A binder for this site on a nucleotidyltransferase family protein from Sulfuricurvum sp. faces a problem of mixed chemistry. The surface is largely helical, with leucines lying among acidic and basic side chains, so covering its nonpolar parts also means displacing water from nearby charges.

Target sequence: MVATNDILVKLRELKPLLAERYALTRIGLFGSFARNEASESSDIDVVVEMEGKFRSYLEVQDLLEQSLSHKIDLIRLHDHMRPRFKNRILQEALYV

Starting antibody Fv: VH: EVQLQQSGAELVKPGASVKLSCTASGFSRRSRLFHWVKQRPEQGLEWIGRIALQDGSTKYDPKFQGKATITADTSSNTAYLQLSSLTSEDTAVYYCARSSAMNYWGQGTTLTVSS VL: DIVLTQSQKFMSTSVGDRVSVTCKASQNVYDLLAWYQQKPGQSPKALIYSAKYRYSGVPDRFTGSGSGTDFTLTISNVQSEDLAEYFCQQFINLKETFGGGTKLEIK

Predicted starting complex, target first:
């Protein structure tokens, strides 16, 4: 099972590429891996601030899944998210 | 259990078209990219293109633009590869693959283009 | 486009040996490189992701190393079932761009 610190290192290593290719400005880990509560069946929850193109979102998700060899639940922050959900993500997120 | 099941072998004449299929089972409904790959013995693995199952968006290697058309049916979790204007150079094994973290490959479909 | 070059098309070895398969990228691909094994008559099977990490179920005699442009797959204590072709693959631009392959023959 992948460890939380390994995920954070990988996200940090990928950030420059994602910024250049997808106008990504922030990337972070949230959810069970950020809380150290993950099991082997847990998805890796990743939050991004990036351009809103749906194809770009799918491409980032695929790249992260290949890089981590793990299922990724990718969430893009945007202004129309439910406020409680957005606040929970922002409280938990470990940004790199 | 995750599986990619491809359609059976095809024998076709030059100039015809063919449509190959790849059905996924055991995958979640989250966004997934299906890739198609061509393999001739002397040329190794050649990426043809990919399709995003959720919205049908595609990307192709320029070598295959105009030759290959990739489509999908999300209700059956199936991707398709159509090859047009077949020539002997299209004789190959064609694989579908997921480029996700689990990185699964189908069993391959042998296409023979014979005059 | 990124080109992956596997300079040795064929390699011959014996059971128990150590062999190294190399892959050179035309551009920096960071550690976004994977290795695949294809046994005769079979589909490719993933061995290594992110240059050095083994997929579940892959024997530890398979070791990936390298970063940037130069990568190596090392097979220690080669076994007869390791008779296969080995491919590198980069995914920095989300194409599955492959190396030309290296066929490993076992004496």
């Amino acid at each position: 099972m992948v460890a939380t610190n390994d995920i954070l290192v990988k996200l940090r290593e990928l950030k420059p590429l994602l910024a250049e290719r997808y106008a990504l400005t922030r990337i972070g880990l949230f959810g069970s891996f950020a809380r150290n509560e993950a099991s082997e069946s847990s998805d890796i929850d990743v939050v991004v601030e990036m351009e809103g193109k749906f194809r770009s979102y799918l491409e980032v998700q695929d790249l992260l899944e290949q890089s981590l060899s793990h299922k990724i639940d990718l969430i893009r922050l945007h202004d129309h998210m439910r406020p409680r959900f957005k606040n929970r993500i922002l409280q938990e997120a470990l940004y790199v | 259990e995750v599986q990619l099941q491809q359609s059976g072998a095809e024998l076709v004449k030059p100039g015809a078209s063919v449509k190959l299929s790849c059905t996924a089972s055991g995958f979640s409904r989250r966004s997934r990219l299906f890739h198609w790959v061509k393999q001739r013995p002397e040329q190794g693995l050649e990426w043809i293109g990919r399709i995003a199952l959720q919205d049908g968006s595609t990307k192709y290697d320029p070598k295959f633009q105009g030759k290959a058309t990739i489509t999908a049916d999300t209700s059956s979790n199936t991707a398709y590869l159509q090859l047009s204007s077949l020539t002997s150079e299209d004789t190959a094994v064609y694989y579908c693959a997921r480029s996700s973290a689990m990185n699964y490959w189908g069993q391959g479909t042998t296409l023979t283009v014979s005059s | 486009d990124i080109v992956l070059t596997q300079s040795q098309k064929f390699m011959s070895t014996s059971v128990g040996d150590r062999v190294s398969v190399t892959c050179k990228a035309s551009q920096n691909v960071y550690d976004l490189l994977a290795w695949y094994q294809q046994k005769p008559g079979q589909s490719p099977k993933a061995l290594i992701y992110s240059a050095k990490y083994r997929y579940s179920g892959v024997p530890d005699r398979f070791t990936g190393s390298g970063s940037g442009t130069d990568f190596t797959l090392t097979i220690s204590n080669v076994q007869s079932e390791d008779l296969a072709e080995y491919f590198c693959q980069q995914f920095i631009n989300l194409k599955e761009t492959f190396g030309g392959g290296t066929k490993l023959e076992i004496k």

Every structure and outcome here reflects a computed view of the interface, and none comes from an experiment. Numbering is sequential along each chain, and binder residues are marked VH or VL. Each round makes swaps in the template, the best design so far.

## Round 1

VL F91R replaces a ring resting against target Gln66 and Ser67. The modelled interface deteriorates sharply. No reliable binding arrangement emerges, perhaps because this spot cannot accommodate a partly buried charge.

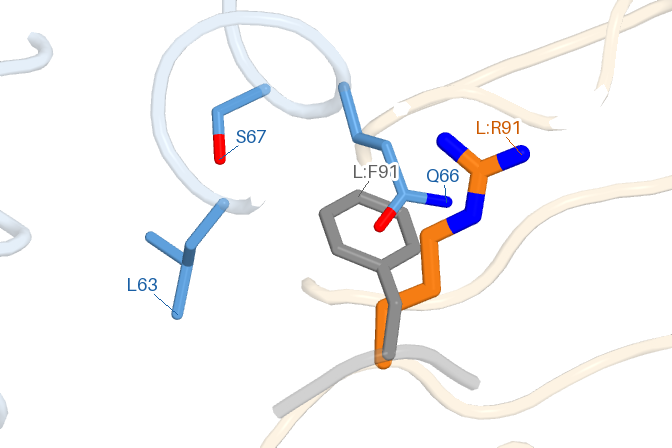
VL F91R is overlaid on the template near target Leu63, Gln66 and Ser67, with the old side chain gray, the new orange and target residues blue. Dashes in these pictures mark polar contacts in a single prediction; the description keeps to bonds found in a majority of the models.

## Round 2

VH S57K+S99N+S100V changes three serines that graze the target: the first at Arg55, the second at Gln66, the third at Asp62, Glu65 and Gln66. Predicted affinity decreases greatly. The binder's placement becomes uncertain. Crowding is possible, but no single swap can be blamed.

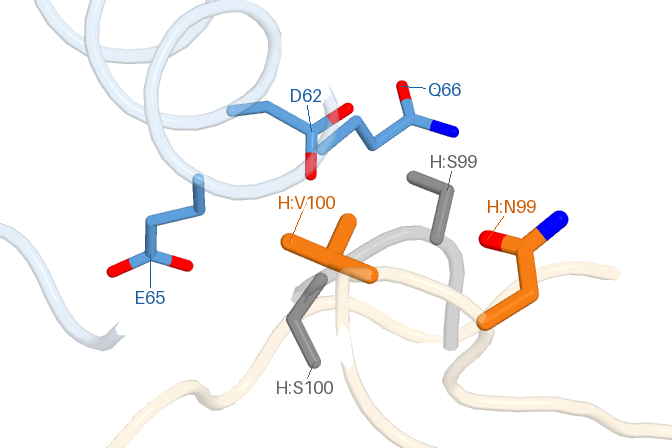
VH S99N+S100V is overlaid near target Asp62, Glu65 and Gln66.

## Round 3

VH S31L enlarges a residue that brushes target Gln61. The swap is predicted to be strongly deleterious. There is no dependable structure to inspect, though leucine may be too bulky here.

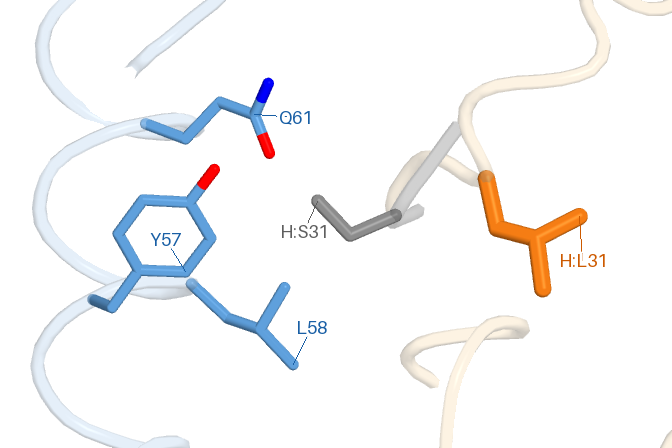
VH S31L appears beside target Tyr57, Leu58 and Gln61.

## Round 4

VH R30T+A101P accompanies VL L94S. VH Arg30 forms salt bridges with target Asp43 and Asp73, the VH Ala101 backbone hydrogen-bonds to target Ser69, and VL Leu94 contacts target Glu59 and Leu63. The variant badly underperforms in silico. It finds no convincing orientation, and any of these disturbed contacts could be responsible.

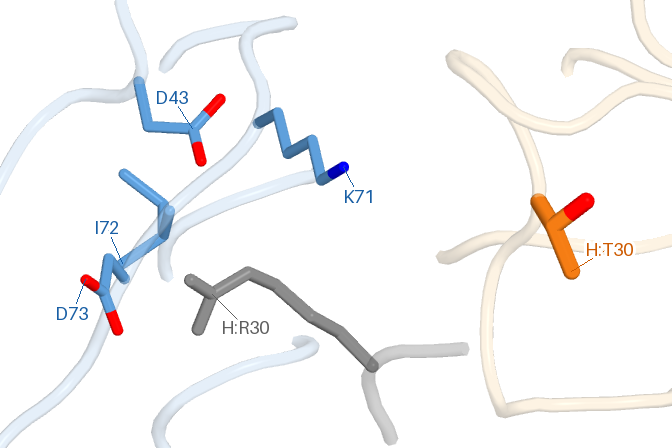
VH R30T is overlaid near target Asp43, Lys71 and Asp73.

## Round 5

VH S57Y replaces a serine that scarcely reaches target Arg55. The modelled interface improves, and the variant becomes the template. Tyrosine lies against that arginine, probably offering it a broader packing surface. Elsewhere, VH Arg32 gains a hydrogen bond to target Gln61, and VH Arg50 a salt bridge to target Asp62. VH Arg30 loses its bridge to target Asp73, and VH Leu33 its packing against target Asp62.

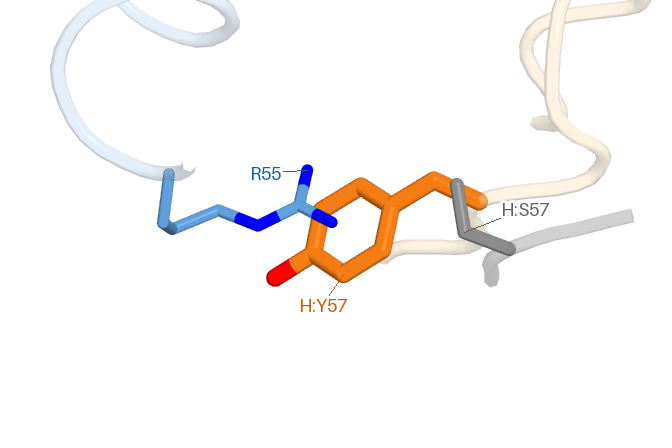
VH S57Y appears beside target Arg55, with the old binder overlaid.

## Round 6

VL Y30V removes a ring lying against target Leu17. The swap is predicted to be neutral and is not kept. Valine makes no consistent contact, while VH Leu33 returns to target Asp62, so the ring seems dispensable.

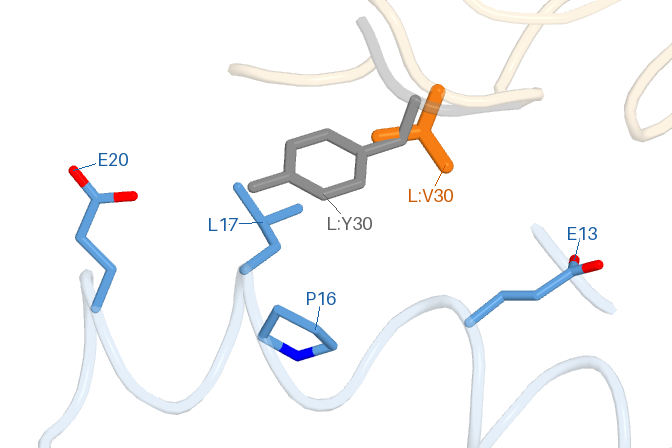
VL Y30V appears near target Glu13, Pro16, Leu17 and Glu20.

## Round 7

VH L33M alters a leucine that skims target Asp62 and Gln66. Predicted affinity is essentially unchanged, and the template stays. Methionine settles against the aspartate, but nonpolar contact with a carboxylate presumably offers little.

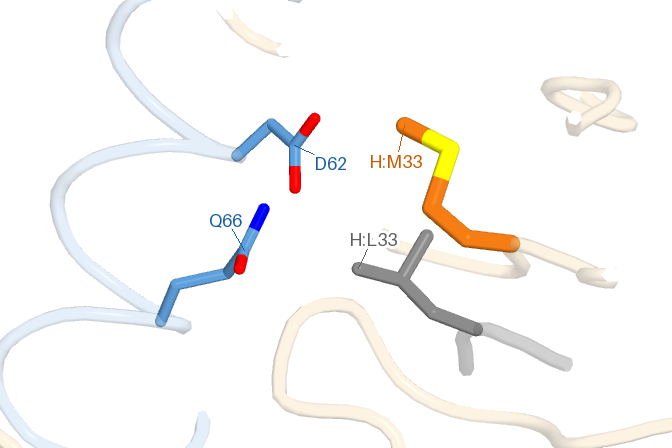
VH L33M appears beside target Asp62 and Gln66.

## Round 8

VH R30T+A101P now accompanies VL D31S. In this template, VH Arg30 only grazes target Ser41, Ser42 and Lys71, and VH Ala101 brushes target Ser69. VL Asp31 pairs with target Lys10, close to the like charge of target Glu13. The combination is predicted to be harmful. No trustworthy complex results, and the cause cannot be isolated.

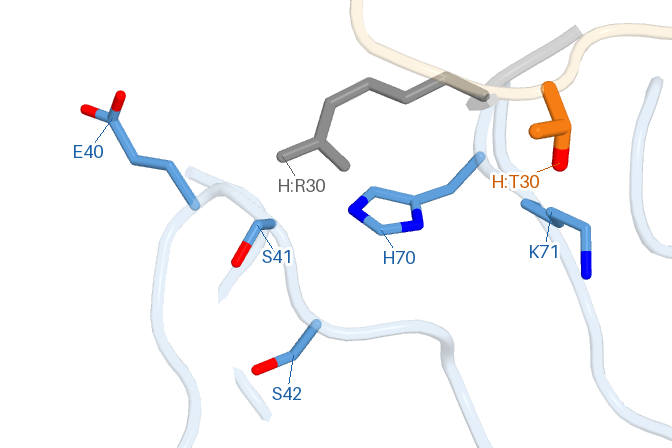
VH R30T is overlaid near target Ser41, Ser42 and Lys71.

## Round 9

VH R32N joins VL Y49F+N93K. VH Arg32 bonds to target Gln61 and Glu65, VL Tyr49 leans on target Leu68 and Ser69, and VL Asn93 just reaches target Arg21. The modelled interface deteriorates severely. The binding geometry is unresolved, and losing the salt bridge to target Glu65 is one plausible cause among several.

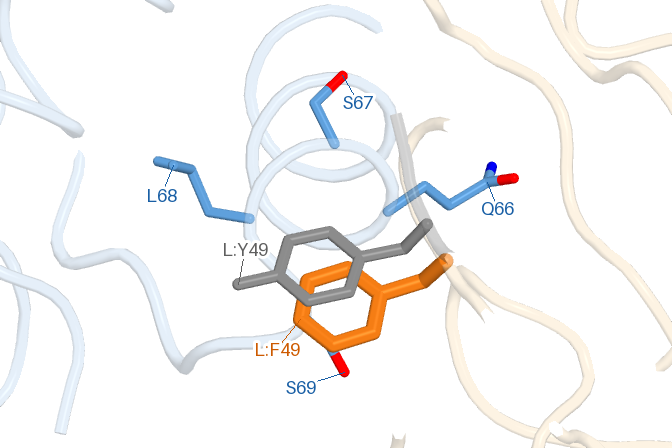
VL Y49F appears near target Gln66, Ser67, Leu68 and Ser69.

## Round 10

VL S50K replaces a serine hydrogen-bonded to target Lys10 and the backbone of target Ser67. Predicted affinity decreases steeply. The binder cannot be placed with confidence, possibly because a long cation beside the target lysine brings repulsion and crowding.

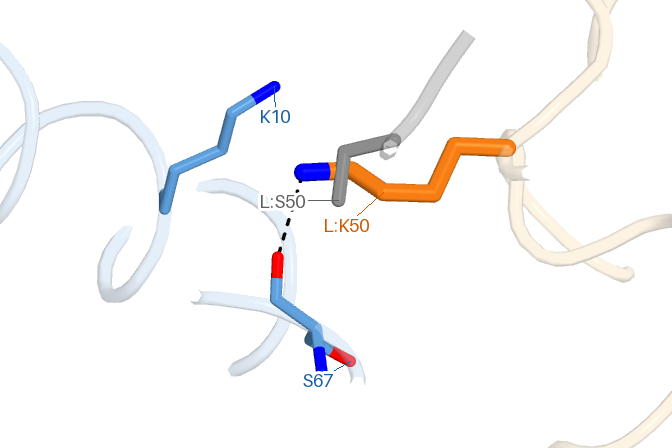
VL S50K appears beside target Lys10 and Ser67.

## Round 11

VL F91W enlarges the ring nestled against target Leu63, Gln66 and Ser67. This variant underperforms in silico. It too lacks a reliable structure. Taken with the arginine result, this suggests a space fitted to phenylalanine.

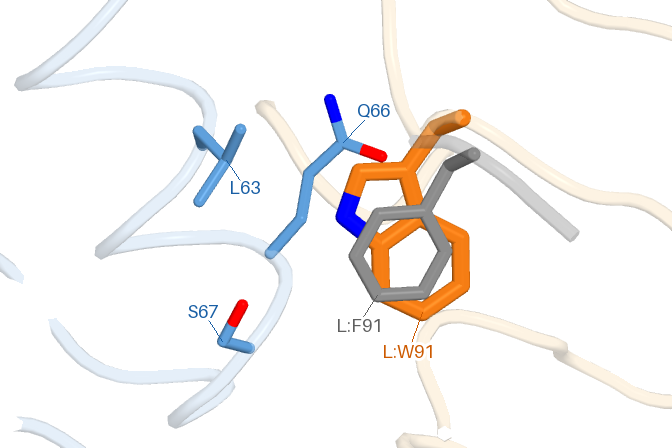
VL F91W appears beside target Leu63, Gln66 and Ser67.

## Round 12

VH L33R changes the leucine lying loosely by target Asp62 and Gln66. Predicted affinity increases, and the swap enters the template. Arginine forms salt bridges with target Asp62 and Glu65, while VH Arg32 gains packing against target Glu65 and Lys71. Since methionine makes no difference, charge pairing is the likely benefit, even though VH Arg30 now approaches the like charge of target Lys71.

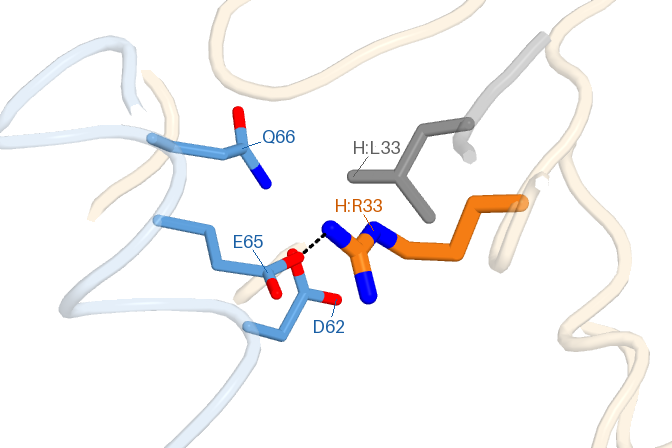
VH L33R appears beside target Asp62, Glu65 and Gln66.

## Round 13

VL N93M replaces an amide that now hydrogen-bonds to target Arg21. The swap is predicted to be deleterious. Methionine rests against the arginine, probably a poorer partner for its charged tip.

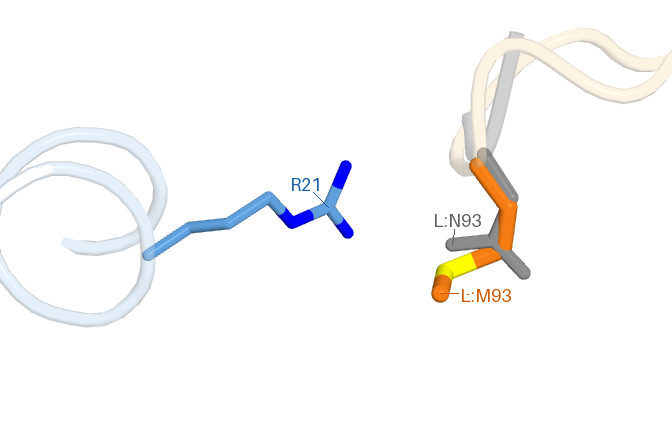
VL N93M appears beside target Arg21.

## Round 14

VH R30T joins VL Y30I+I92V. VH Arg30 presses against target Lys71, both VL residues touch target Leu17, and the VL Ile92 backbone hydrogen-bonds to target Arg21. The variant outperforms the template in silico and replaces it.

VH Thr30 only brushes the lysine, VL Ile30 retains the leucine contact, and VL Val92 keeps just the backbone bond. VL Phe91 loses its packing against target Leu63, and VL Asn93 its bond to target Arg21, which thus seems inessential. Relief of repulsion may contribute, but no swap can be credited alone.

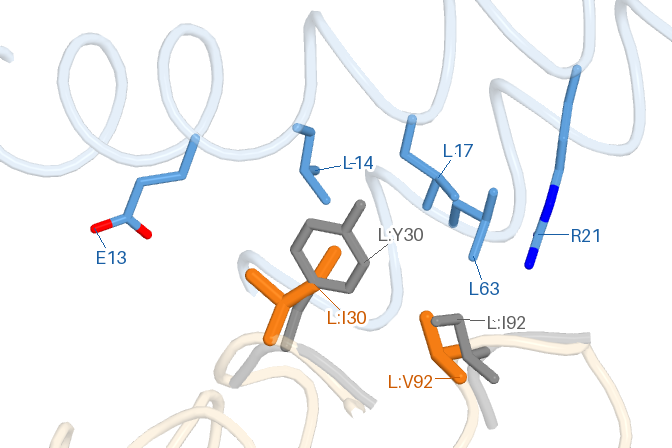
VL Y30I+I92V appears near target Glu13, Leu17 and Arg21.

## Round 15

VL D31S removes the carboxylate that pairs with target Lys10 next to target Glu13. The swap is predicted to be beneficial and is carried forward. Serine hydrogen-bonds to both, and VL Ile30 gains contact with the glutamate. A neutral hydroxyl probably suits adjacent opposite charges better than an acid does. In hindsight, VH A101P is the main suspect in round 8, though it is never tested alone.

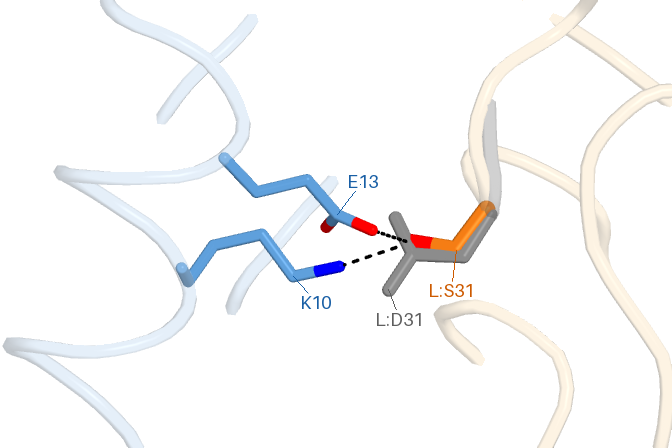
VL D31S appears beside target Lys10 and Glu13.

## Round 16

VH R29K exchanges an arginine that has no persistent target contact. The swap is predicted to be harmless but brings no gain, so the template stands. Lysine merely grazes target Lys71, consistent with a peripheral position.

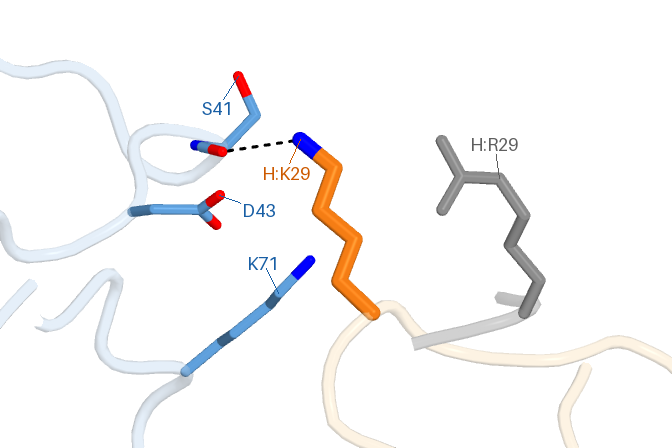
VH R29K appears near target Ser41, Asp43 and Lys71, with the old binder overlaid.

## The resulting design

The best design carries VH R30T+L33R+S57Y and VL Y30I+D31S+I92V. It far outperforms the start in silico, with a confidently modelled interface.

Final sequence: VH: EVQLQQSGAELVKPGASVKLSCTASGFSRTSRRFHWVKQRPEQGLEWIGRIALQDGYTKYDPKFQGKATITADTSSNTAYLQLSSLTSEDTAVYYCARSSAMNYWGQGTTLTVSS VL: DIVLTQSQKFMSTSVGDRVSVTCKASQNVISLLAWYQQKPGQSPKALIYSAKYRYSGVPDRFTGSGSGTDFTLTISNVQSEDLAEYFCQQFVNLKETFGGGTKLEIK

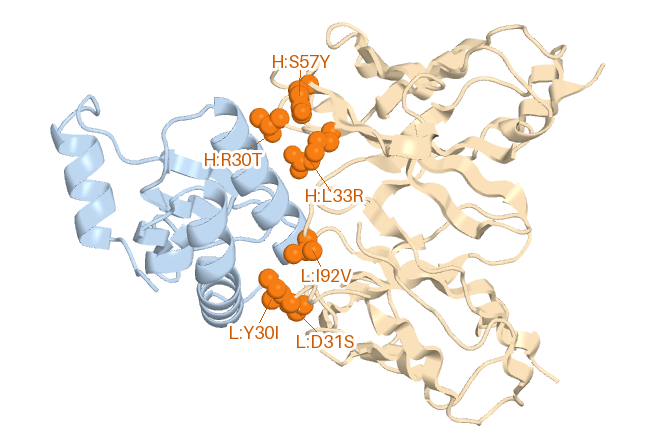
The final complex shows the target in pale blue, the binder in pale orange and the changed side chains as orange spheres.

The predictions favor matching each patch of this target separately. Its acidic Asp62 and Glu65 call for arginines, supplied at VH 32, 33 and 50, while target Arg55 suits a tyrosine at VH 57. Around target Lys10 and Glu13, small hydroxyl side chains at VL 31 and 50 are preferred. The target's leucines are covered by VL Ile30, Leu32, Tyr49, Phe91 and Leu94, although of these only VL Phe91 shows a specific preference through single swaps.

The same predictions argue against placing like charges together, putting arginine or tryptophan at VL 91 or methionine at VL 93, and replacing the serines at VH 31 and VL 50 with long side chains. Proline at VH 101 also deserves caution, on less direct evidence.